# Design review: a minibinder against wheat eIF4E-1

The binder covers a largely helical surface of eukaryotic translation initiation factor 4E-1 from wheat (Triticum aestivum). Aromatic and aliphatic side chains form the middle of this surface, and loops bearing polar and acidic residues border it.

Target sequence: MAEDTETRPASAGAEEREEGEIADDGDGSSAAAAGRITAHPLENAWTFWFDNPQGKSRQVAWGSTIHPIHTFSTVEDFWGLYNNIHNPSKLNVGADFHCFKNKIEPKWEDPICANGGKWTISCGRGKSDTFWLHTLLAMIGEQFDFGDEICGAVVSVRQKQERVAIWTKNAANEAAQISIGKQWKEFLDYKDSIGFIVHEDAKRSDKGPKNRYTV

Starting minibinder, 85 residues: SKTRMQRSEELLQKVMGQDPELARLYRKGERYMADPKTSREDAMEALSDAFDRIEVFHKRNGLDQREADQLQRYVMYKLYRKRPR

Computed backbone of the complex, before any changes:
Amino acid sequence: MAEDTETRPASAGAEEREEGEIADDGDGSSAAAAGRITAHPLENAWTFWFDNPQGKSRQVAWGSTIHPIHTFSTVEDFWGLYNNIHNPSKLNVGADFHCFKNKIEPKWEDPICANGGKWTISCGRGKSDTFWLHTLLAMIGEQFDFGDEICGAVVSVRQKQERVAIWTKNAANEAAQISIGKQWKEFLDYKDSIGFIVHEDAKRSDKGPKNRYTV
Amino acid sequence: SKTRMQRSEELLQKVMGQDPELARLYRKGERYMADPKTSREDAMEALSDAFDRIEVFHKRNGLDQREADQLQRYVMYKLYRKRPR
Repeated sequence: MAEDTETRPASAGAEEREEGEIADDGDGSSAAAAGRITAHPLENAWTFWFDNPQGKSRQVAWGSTIHPIHTFSTVEDFWGLYNNIHNPSKLNVGADFHCFKNKIEPKWEDPICANGGKWTISCGRGKSDTFWLHTLLAMIGEQFDFGDEICGAVVSVRQKQERVAIWTKNAANEAAQISIGKQWKEFLDYKDSIGFIVHEDAKRSDKGPKNRYTV
Repeated sequence: SKTRMQRSEELLQKVMGQDPELARLYRKGERYMADPKTSREDAMEALSDAFDRIEVFHKRNGLDQREADQLQRYVMYKLYRKRPR
């Protein structure tokens, strides 16, 4: 065994190189480089959206400023996107990011979302960056037991607080929604109770909607 | 019964016990992701090496395709969380 830490600086490479060099030339000491990274697929394709009404409201109506930024379906493509966009803490007040399964629009009017709802966590201004990243990773990495129920996730920057939400497709499926909410709290180490609100209830409520579920 | 995450952690420990090279690449990925001095490119390459090694282990009949996919996605989840922006 050529444990060669000490021989590396001057003469130590002899022991380490004796063992390492048997493989280097015909072998694949460059195999990691020669096996250049093949893209590693995600289970789903996802579209990342941005909404900044202040930057675009003069041209379009409110709510119509949501636009897609990028669709990704590999680990590498997600990483490249994430490293080149702002954290929520850098966004203007009023801005949202959305990350939804491809072909689902981040609107409650989308037929897949229309009978659904959302879990929401809240935090202080500038505090959602880690919650957002960890939500994205759990979602695109398929760590939820009922991930097929998930439509996507939203982070919202507002004047007094920031919120992260997970949208799901079938609000009446209590077992799936409870599982998602409980797992989400575990993934984030989030201590406060969270509520699930049905999209249709939010639309019709004149006092603000009540939680259909709480965990 | 066991959650998907619990099963994924058990699978990771099993595979790293059976494939020392994957264990080495996983630990390297862990270190690179956690160290803000490591460039973005080097951290991405370290993770990709681990993902490629999972494919090697799969092709040598150590995992079926569903297990390999599950493990890659779990490793992504675990290691990307270590690098705050």

All structures and binding effects here are computational predictions, with no experimental measurements behind them.

In the starting design, the binder's fourth helix lays M76, Y77 and Y80 across a patch that includes target V75, W79, L137 and I140. Its third helix runs past target H40, E76 and N83, and its first helix meets the target loop from E142 to D145. Each variant makes one replacement in the parent sequence, meaning the best design up to that point, and is compared with it.

## 1. S8E

S8E yields a binder predicted to grip the target far less firmly than the parent sequence does. Binder S8, in the first helix, only grazes target Q143, whereas the glutamate hydrogen-bonds to it. The binder shifts, however, and its M5 leaves Q143 while its R4 backbone loses a hydrogen bond to target D145. A longer, negative side chain may be hard to accommodate beside this acidic loop. S8 stays.

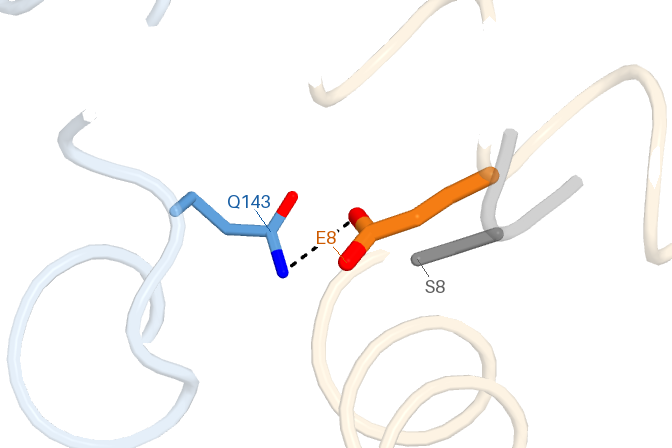
S8E beside target Q143, with the old side chain in gray, the new one in orange and the target in blue. These views use one predicted model apiece and draw its polar contacts as dashes; the text counts only contacts that most of the models share.

## 2. R85Q

Put simply, R85Q is expected to make this binder stick to the target more tightly. The arginine at the binder's C-terminus makes only glancing contact with target N87, while glutamine settles against target D129 and L133. The shorter, neutral side chain seems to fit this edge of the site more closely. R85Q is carried forward.

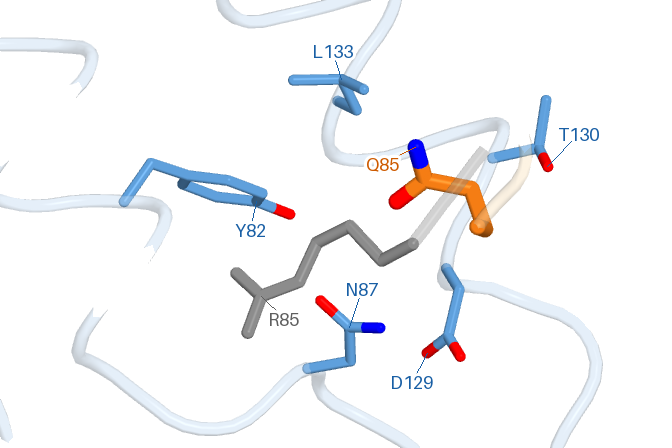
R85Q, with the old binder overlaid on the new pose, near target N87, D129 and L133.

## 3. R40Q

Computed scoring of R40Q against the target places it about level with the parent sequence. Binder R40, in the third helix, rests against target N83. Glutamine hydrogen-bonds to N83 and leans on target W79, and binder Y80 also gains a hydrogen bond to N83. These new contacts bring no clear advantage, so R40 remains.

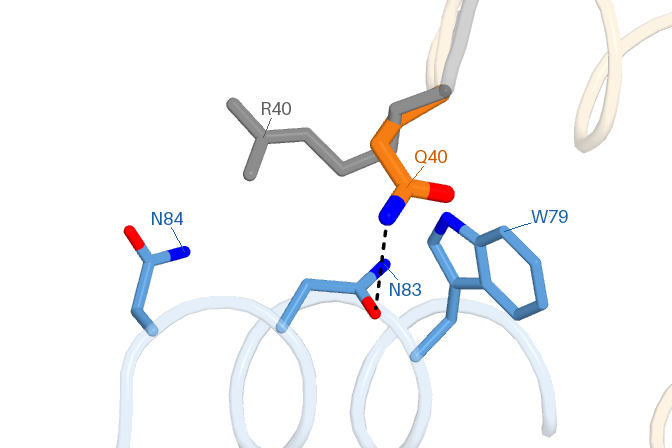
R40Q with target W79, N83 and N84.

## 4. F51T

F51T yields a binder whose modelled grip on the target is far weaker than that of the parent sequence. Binder F51, in the third helix, lies against target H40 and V75. Threonine touches H40 and hydrogen-bonds to it, but no longer reaches V75. The binder moves, and its M33 loses contact with target W79. A small polar residue probably cannot supply the hydrophobic cover this spot needs, and the variant is dropped.

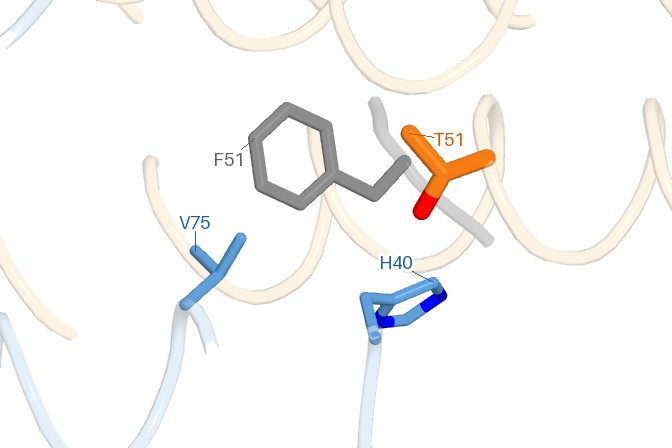
F51T with target H40 and V75.

## 5. R73W

In short, R73W is predicted to make the binder stick more tightly. Binder R73, in the fourth helix, forms a salt bridge with target E43 and touches G141. Tryptophan spreads over target L42, E43, G141 and E142 and hydrogen-bonds to the backbone of P41, while binder R66 takes up a salt bridge with E43. The indole likely suits these loops because it combines a broad face with a hydrogen-bond donor. W73 joins Q85 in the parent sequence.

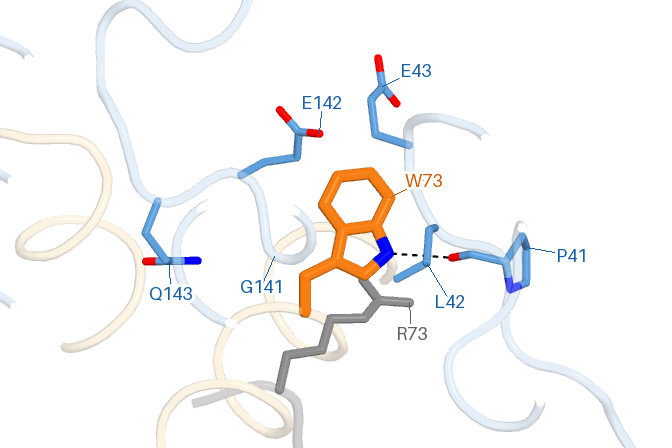
R73W among target P41, L42, E43, G141 and E142.

## 6. E45Q

Scoring of the E45Q model places it roughly level with the parent sequence. Neither glutamate nor glutamine makes a lasting target contact from this third-helix position, which may explain why removing the charge matters little. Elsewhere, binder S48 gains a hydrogen bond to target E76, and binder R66 loses its salt bridge. E45 is retained.

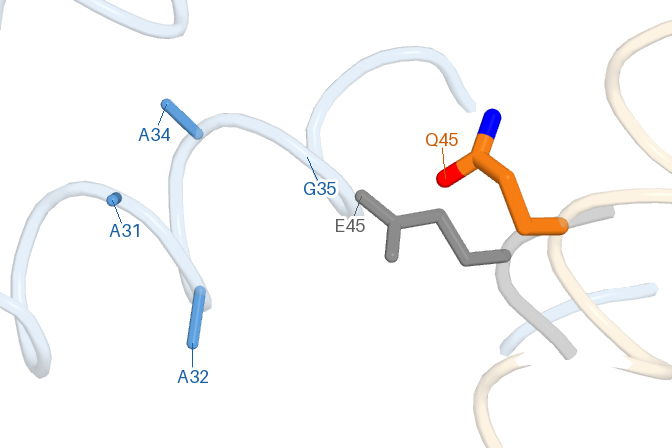
E45Q with target A31, A32, A34 and G35.

## 7. D52S

D52S yields a binder expected to grip the target about as firmly as the parent sequence. Binder D52, in the third helix, hydrogen-bonds to target H40, while serine bonds to E18 in the target's N-terminal stretch. The bond to H40 thus appears dispensable, or at least exchangeable for another polar contact. The parent sequence keeps D52.

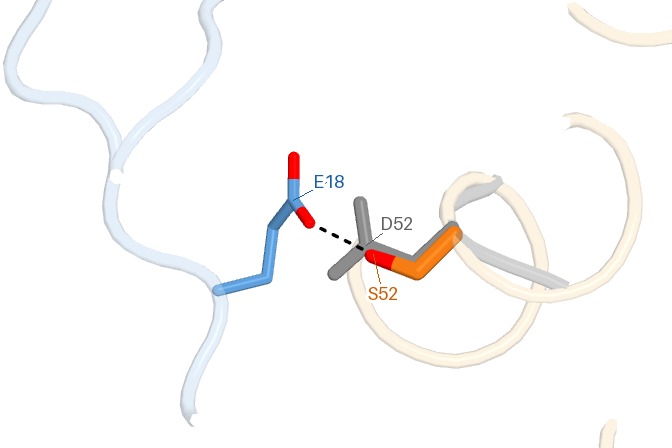
D52S near target E18, with the old binder overlaid on the new pose.

## 8. R4K

Put simply, R4K leaves the binder sticking much as before in the prediction. Binder R4, in the first helix, hydrogen-bonds to the backbone of target E142, rests on Q143 and uses its own backbone to bond to D145. Lysine preserves all of this and adds a bond to the backbone of target F144. One long, positive side chain seems to serve as well as the other, and R4 stays.

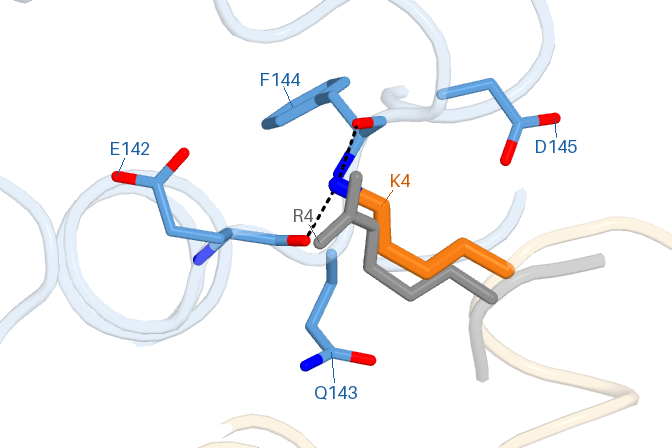
R4K beside target E142, Q143, F144 and D145.

## 9. R4N

Computed scoring puts R4N about even with the parent sequence. Asparagine gives up the arginine's contacts with target E142 and Q143, instead bonding to the backbone of F144 and lying against D145. The hydrogen bond from the binder's backbone to D145 survives. Positive charge therefore looks unnecessary here, perhaps because several polar side chains can engage the loop's backbone. The replacement is not adopted.

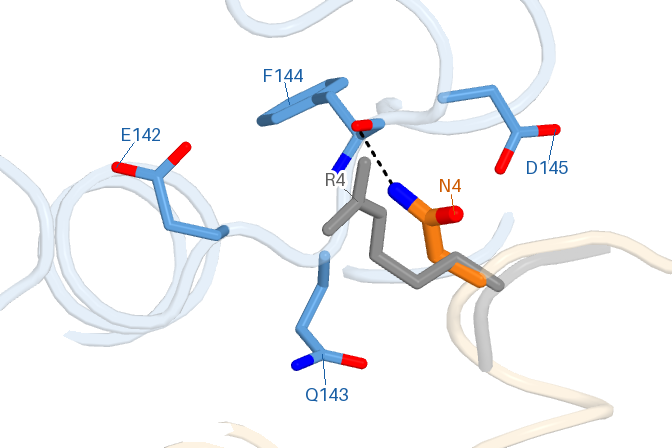
R4N with the target loop from E142 to D145.

## 10. Y80H

Y80H yields a binder that, compared to the parent sequence, is predicted to grip far less firmly. Binder Y80, in the fourth helix, nestles among target F78, W79, L133 and L137 and hydrogen-bonds to N83. Histidine loses both F78 and N83. The binder also shifts, breaking the bonds from its R4 to target E142 and D145. A smaller, more polar ring is probably a poor match for this hydrophobic pocket, and Y80 remains.

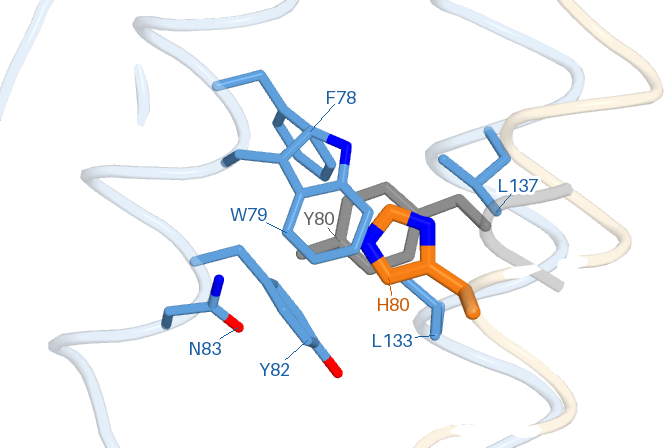
Y80H among target F78, W79, N83, L133 and L137.

## 11. W73K

In plain terms, W73K makes the modelled binder stick far less tightly. Lysine forms a salt bridge with target E43 and touches G141, much as arginine does at this position. It forfeits the tryptophan's contacts with target L42 and E142 and the hydrogen bond to the P41 backbone. Together with R73W, this suggests that broad coverage of these loops is worth more than a charge pair. W73 is kept.

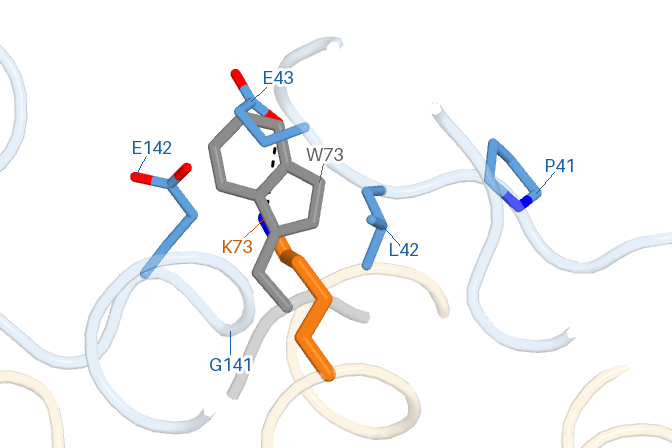
W73K with target P41, L42, E43, G141 and E142.

## 12. Y80V

Scoring of the predicted Y80V complex places it below the parent sequence. Valine still touches target W79, L133 and L137, but lacks the tyrosine's reach to F78 and its bond to N83, and the binder changes position. The penalty is smaller than with histidine, possibly because valine at least keeps the pocket nonpolar. The variant is set aside.

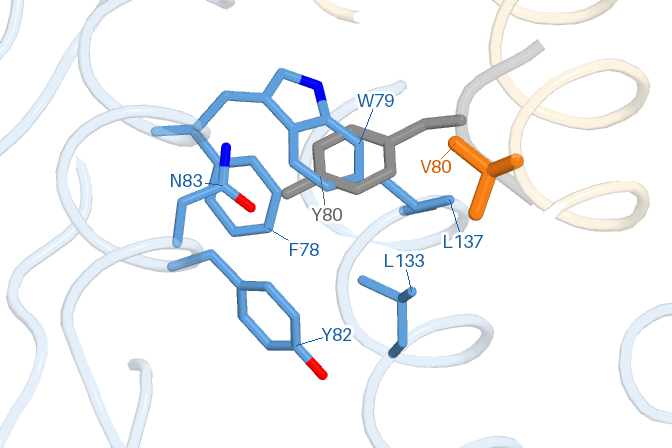
Y80V among target F78, W79, N83, L133 and L137.

## 13. T3N

T3N yields a binder with a far weaker predicted grip than the parent sequence. Binder T3, just ahead of the first helix, only brushes target D145 and Q183. Asparagine meets target E186 and hydrogen-bonds to it, and the binder shifts. Its R4 exchanges the backbone-mediated bonds with target E142 and D145 for other contacts, including a salt bridge to D145. The new bond may come at the cost of how the first helix sits. T3 stays.

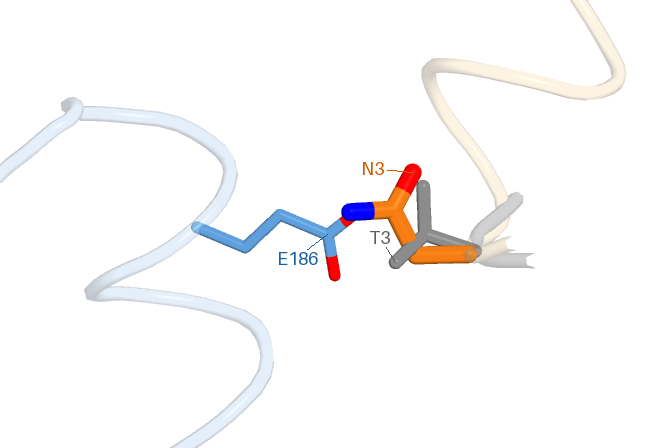
T3N near target E186, with the old binder overlaid on the new pose.

## 14. M44F

Put simply, M44F is expected to make the binder stick less tightly. Binder M44, in the third helix, lies against target E76 and W79. Phenylalanine keeps these partners and adds P9, A10, S11 and A33 from the target's N-terminal stretch, but the binder moves and its R40 loses hold of target N83. The rigid ring may disturb the helix's seating, with little return from a stretch that is probably flexible. M44 is retained.

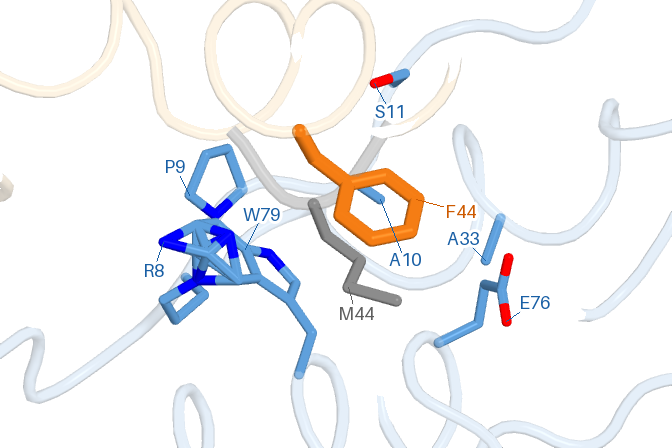
M44F with target P9, A10, S11, A33, E76 and W79.

## 15. M44N

Computed scoring of M44N against the target places it below the parent sequence. Asparagine only skims target W79 and N83, giving up the methionine's close fit against E76 and W79. It is likely too short and polar to cover the tryptophan ring. With phenylalanine also falling short, the position appears to suit a flexible nonpolar side chain, and methionine stays.

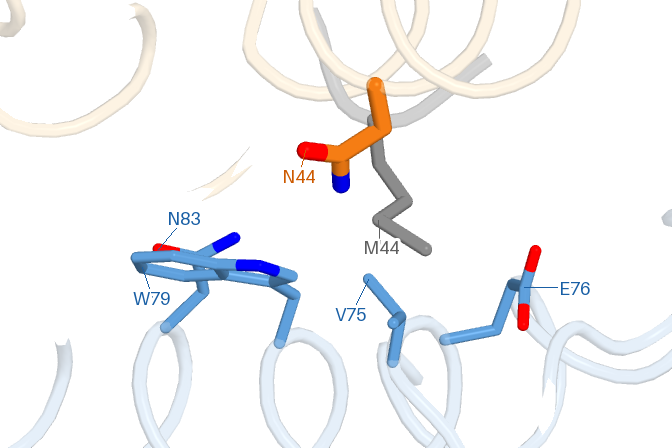
M44N with target V75, E76, W79 and N83.

## 16. Y80F

Y80F yields a binder predicted to grip the target less firmly than the parent sequence. The ring still meets target F78, W79 and L137, but the bond to N83 and the contact with L133 disappear. The binder shifts, as it does with histidine and valine here. Because only the hydroxyl is removed, that group seems to help position the ring, and the parent sequence keeps tyrosine.

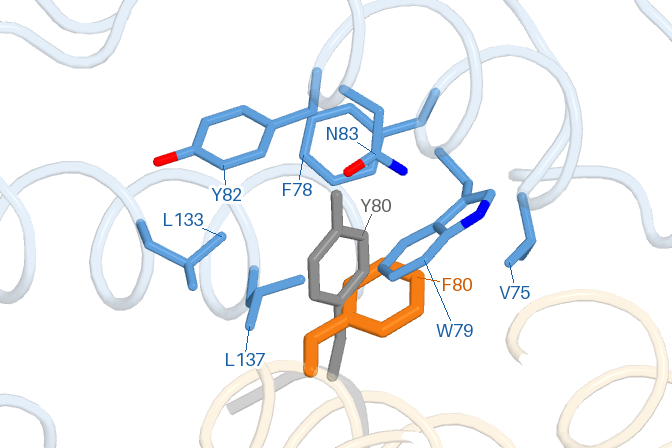
Y80F among target F78, W79, N83, L133 and L137.

## 17. R40Q with W73 present

In short, R40Q in the parent sequence that now carries W73 is predicted to leave the binder sticking about as before. Binder R40 rests on target N83 and bonds to its backbone, whereas glutamine lies against target W79. Nearby, binder E41 gains a salt bridge with target R8. As in the earlier background, the exchange of contacts seems to balance out, and R40 remains.

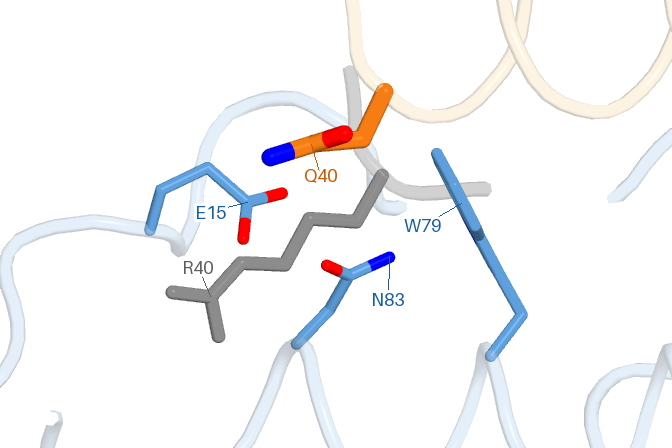
R40Q with target E15, W79 and N83.

## 18. Y77W

Scoring of the Y77W model puts it below the parent sequence. Binder Y77, in the fourth helix, covers target L137, A138 and Q143, and tryptophan extends that coverage to F187. Meanwhile, binder R4 loses contact with target Q143, and binder R40 loses its bond to the target N83 backbone. The larger ring may unsettle its surroundings, though the contacts do not clearly explain the decline. Y77 stays.

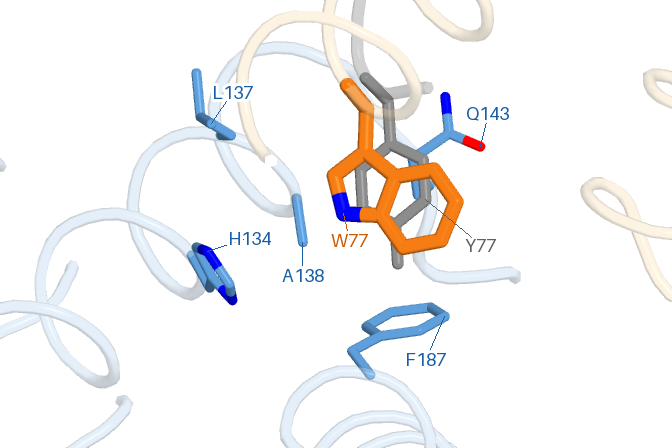
Y77W with target H134, L137, A138, Q143 and F187.

## 19. F51L

F51L yields a binder that, compared to the parent sequence, is predicted to grip the target more firmly. Leucine lies against target H40 and V75 just as phenylalanine does, so the contacts alone do not account for the gain. It may fit the space more comfortably while keeping the nonpolar reach to V75 that threonine lacks. F51L is carried forward.

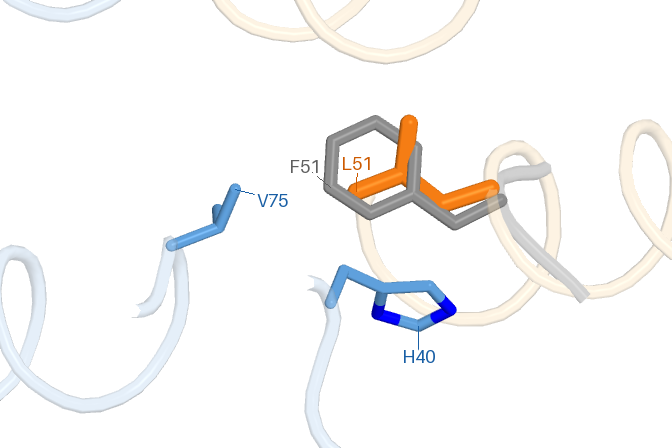
F51L beside target H40 and V75, with the old binder overlaid on the new pose.

## The best design

The best design overall combines R85Q, R73W and F51L. It ranks far above the starting design in predicted binding, and its interface is modelled with confidence.

Final sequence: SKTRMQRSEELLQKVMGQDPELARLYRKGERYMADPKTSREDAMEALSDALDRIEVFHKRNGLDQREADQLQWYVMYKLYRKRPQ

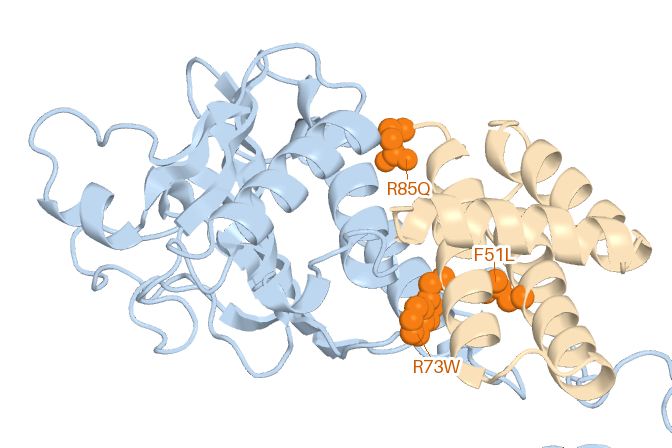
The whole final complex, with the target in pale blue, the binder in pale orange and the side chains from F51L, R73W and R85Q as orange spheres.

## What this target wants from a binder

The predictions favor an interface built around the binder's fourth helix. Position 73 does best with tryptophan, spanning the target loops around P41 and G141, rather than arginine or lysine. Position 80 favors tyrosine against target F78, W79, L133 and L137. Its hydrogen bond to target N83 is absent from the final model, so that bond may not be the whole reason. Position 77 prefers tyrosine to tryptophan. Binder M76 and R81 also contact the target from this helix, but no variant tests them.

On the binder's third helix, the predictions favor medium-sized nonpolar side chains: leucine at 51 against target H40 and V75, and methionine at 44 against target W79. At the binder's C-terminus, glutamine does better than arginine. Binder positions 4, 40, 45 and 52 tolerate the polar replacements tried.

The changes to avoid are small polar residues at binder positions 44 and 51, extra bulk at 44 and 77, and glutamate at 8 or asparagine at 3. Those last two each gain a hydrogen bond yet shift the binder and rank far lower. The predictions favor a close side-chain fit that leaves the rest of the binder seated.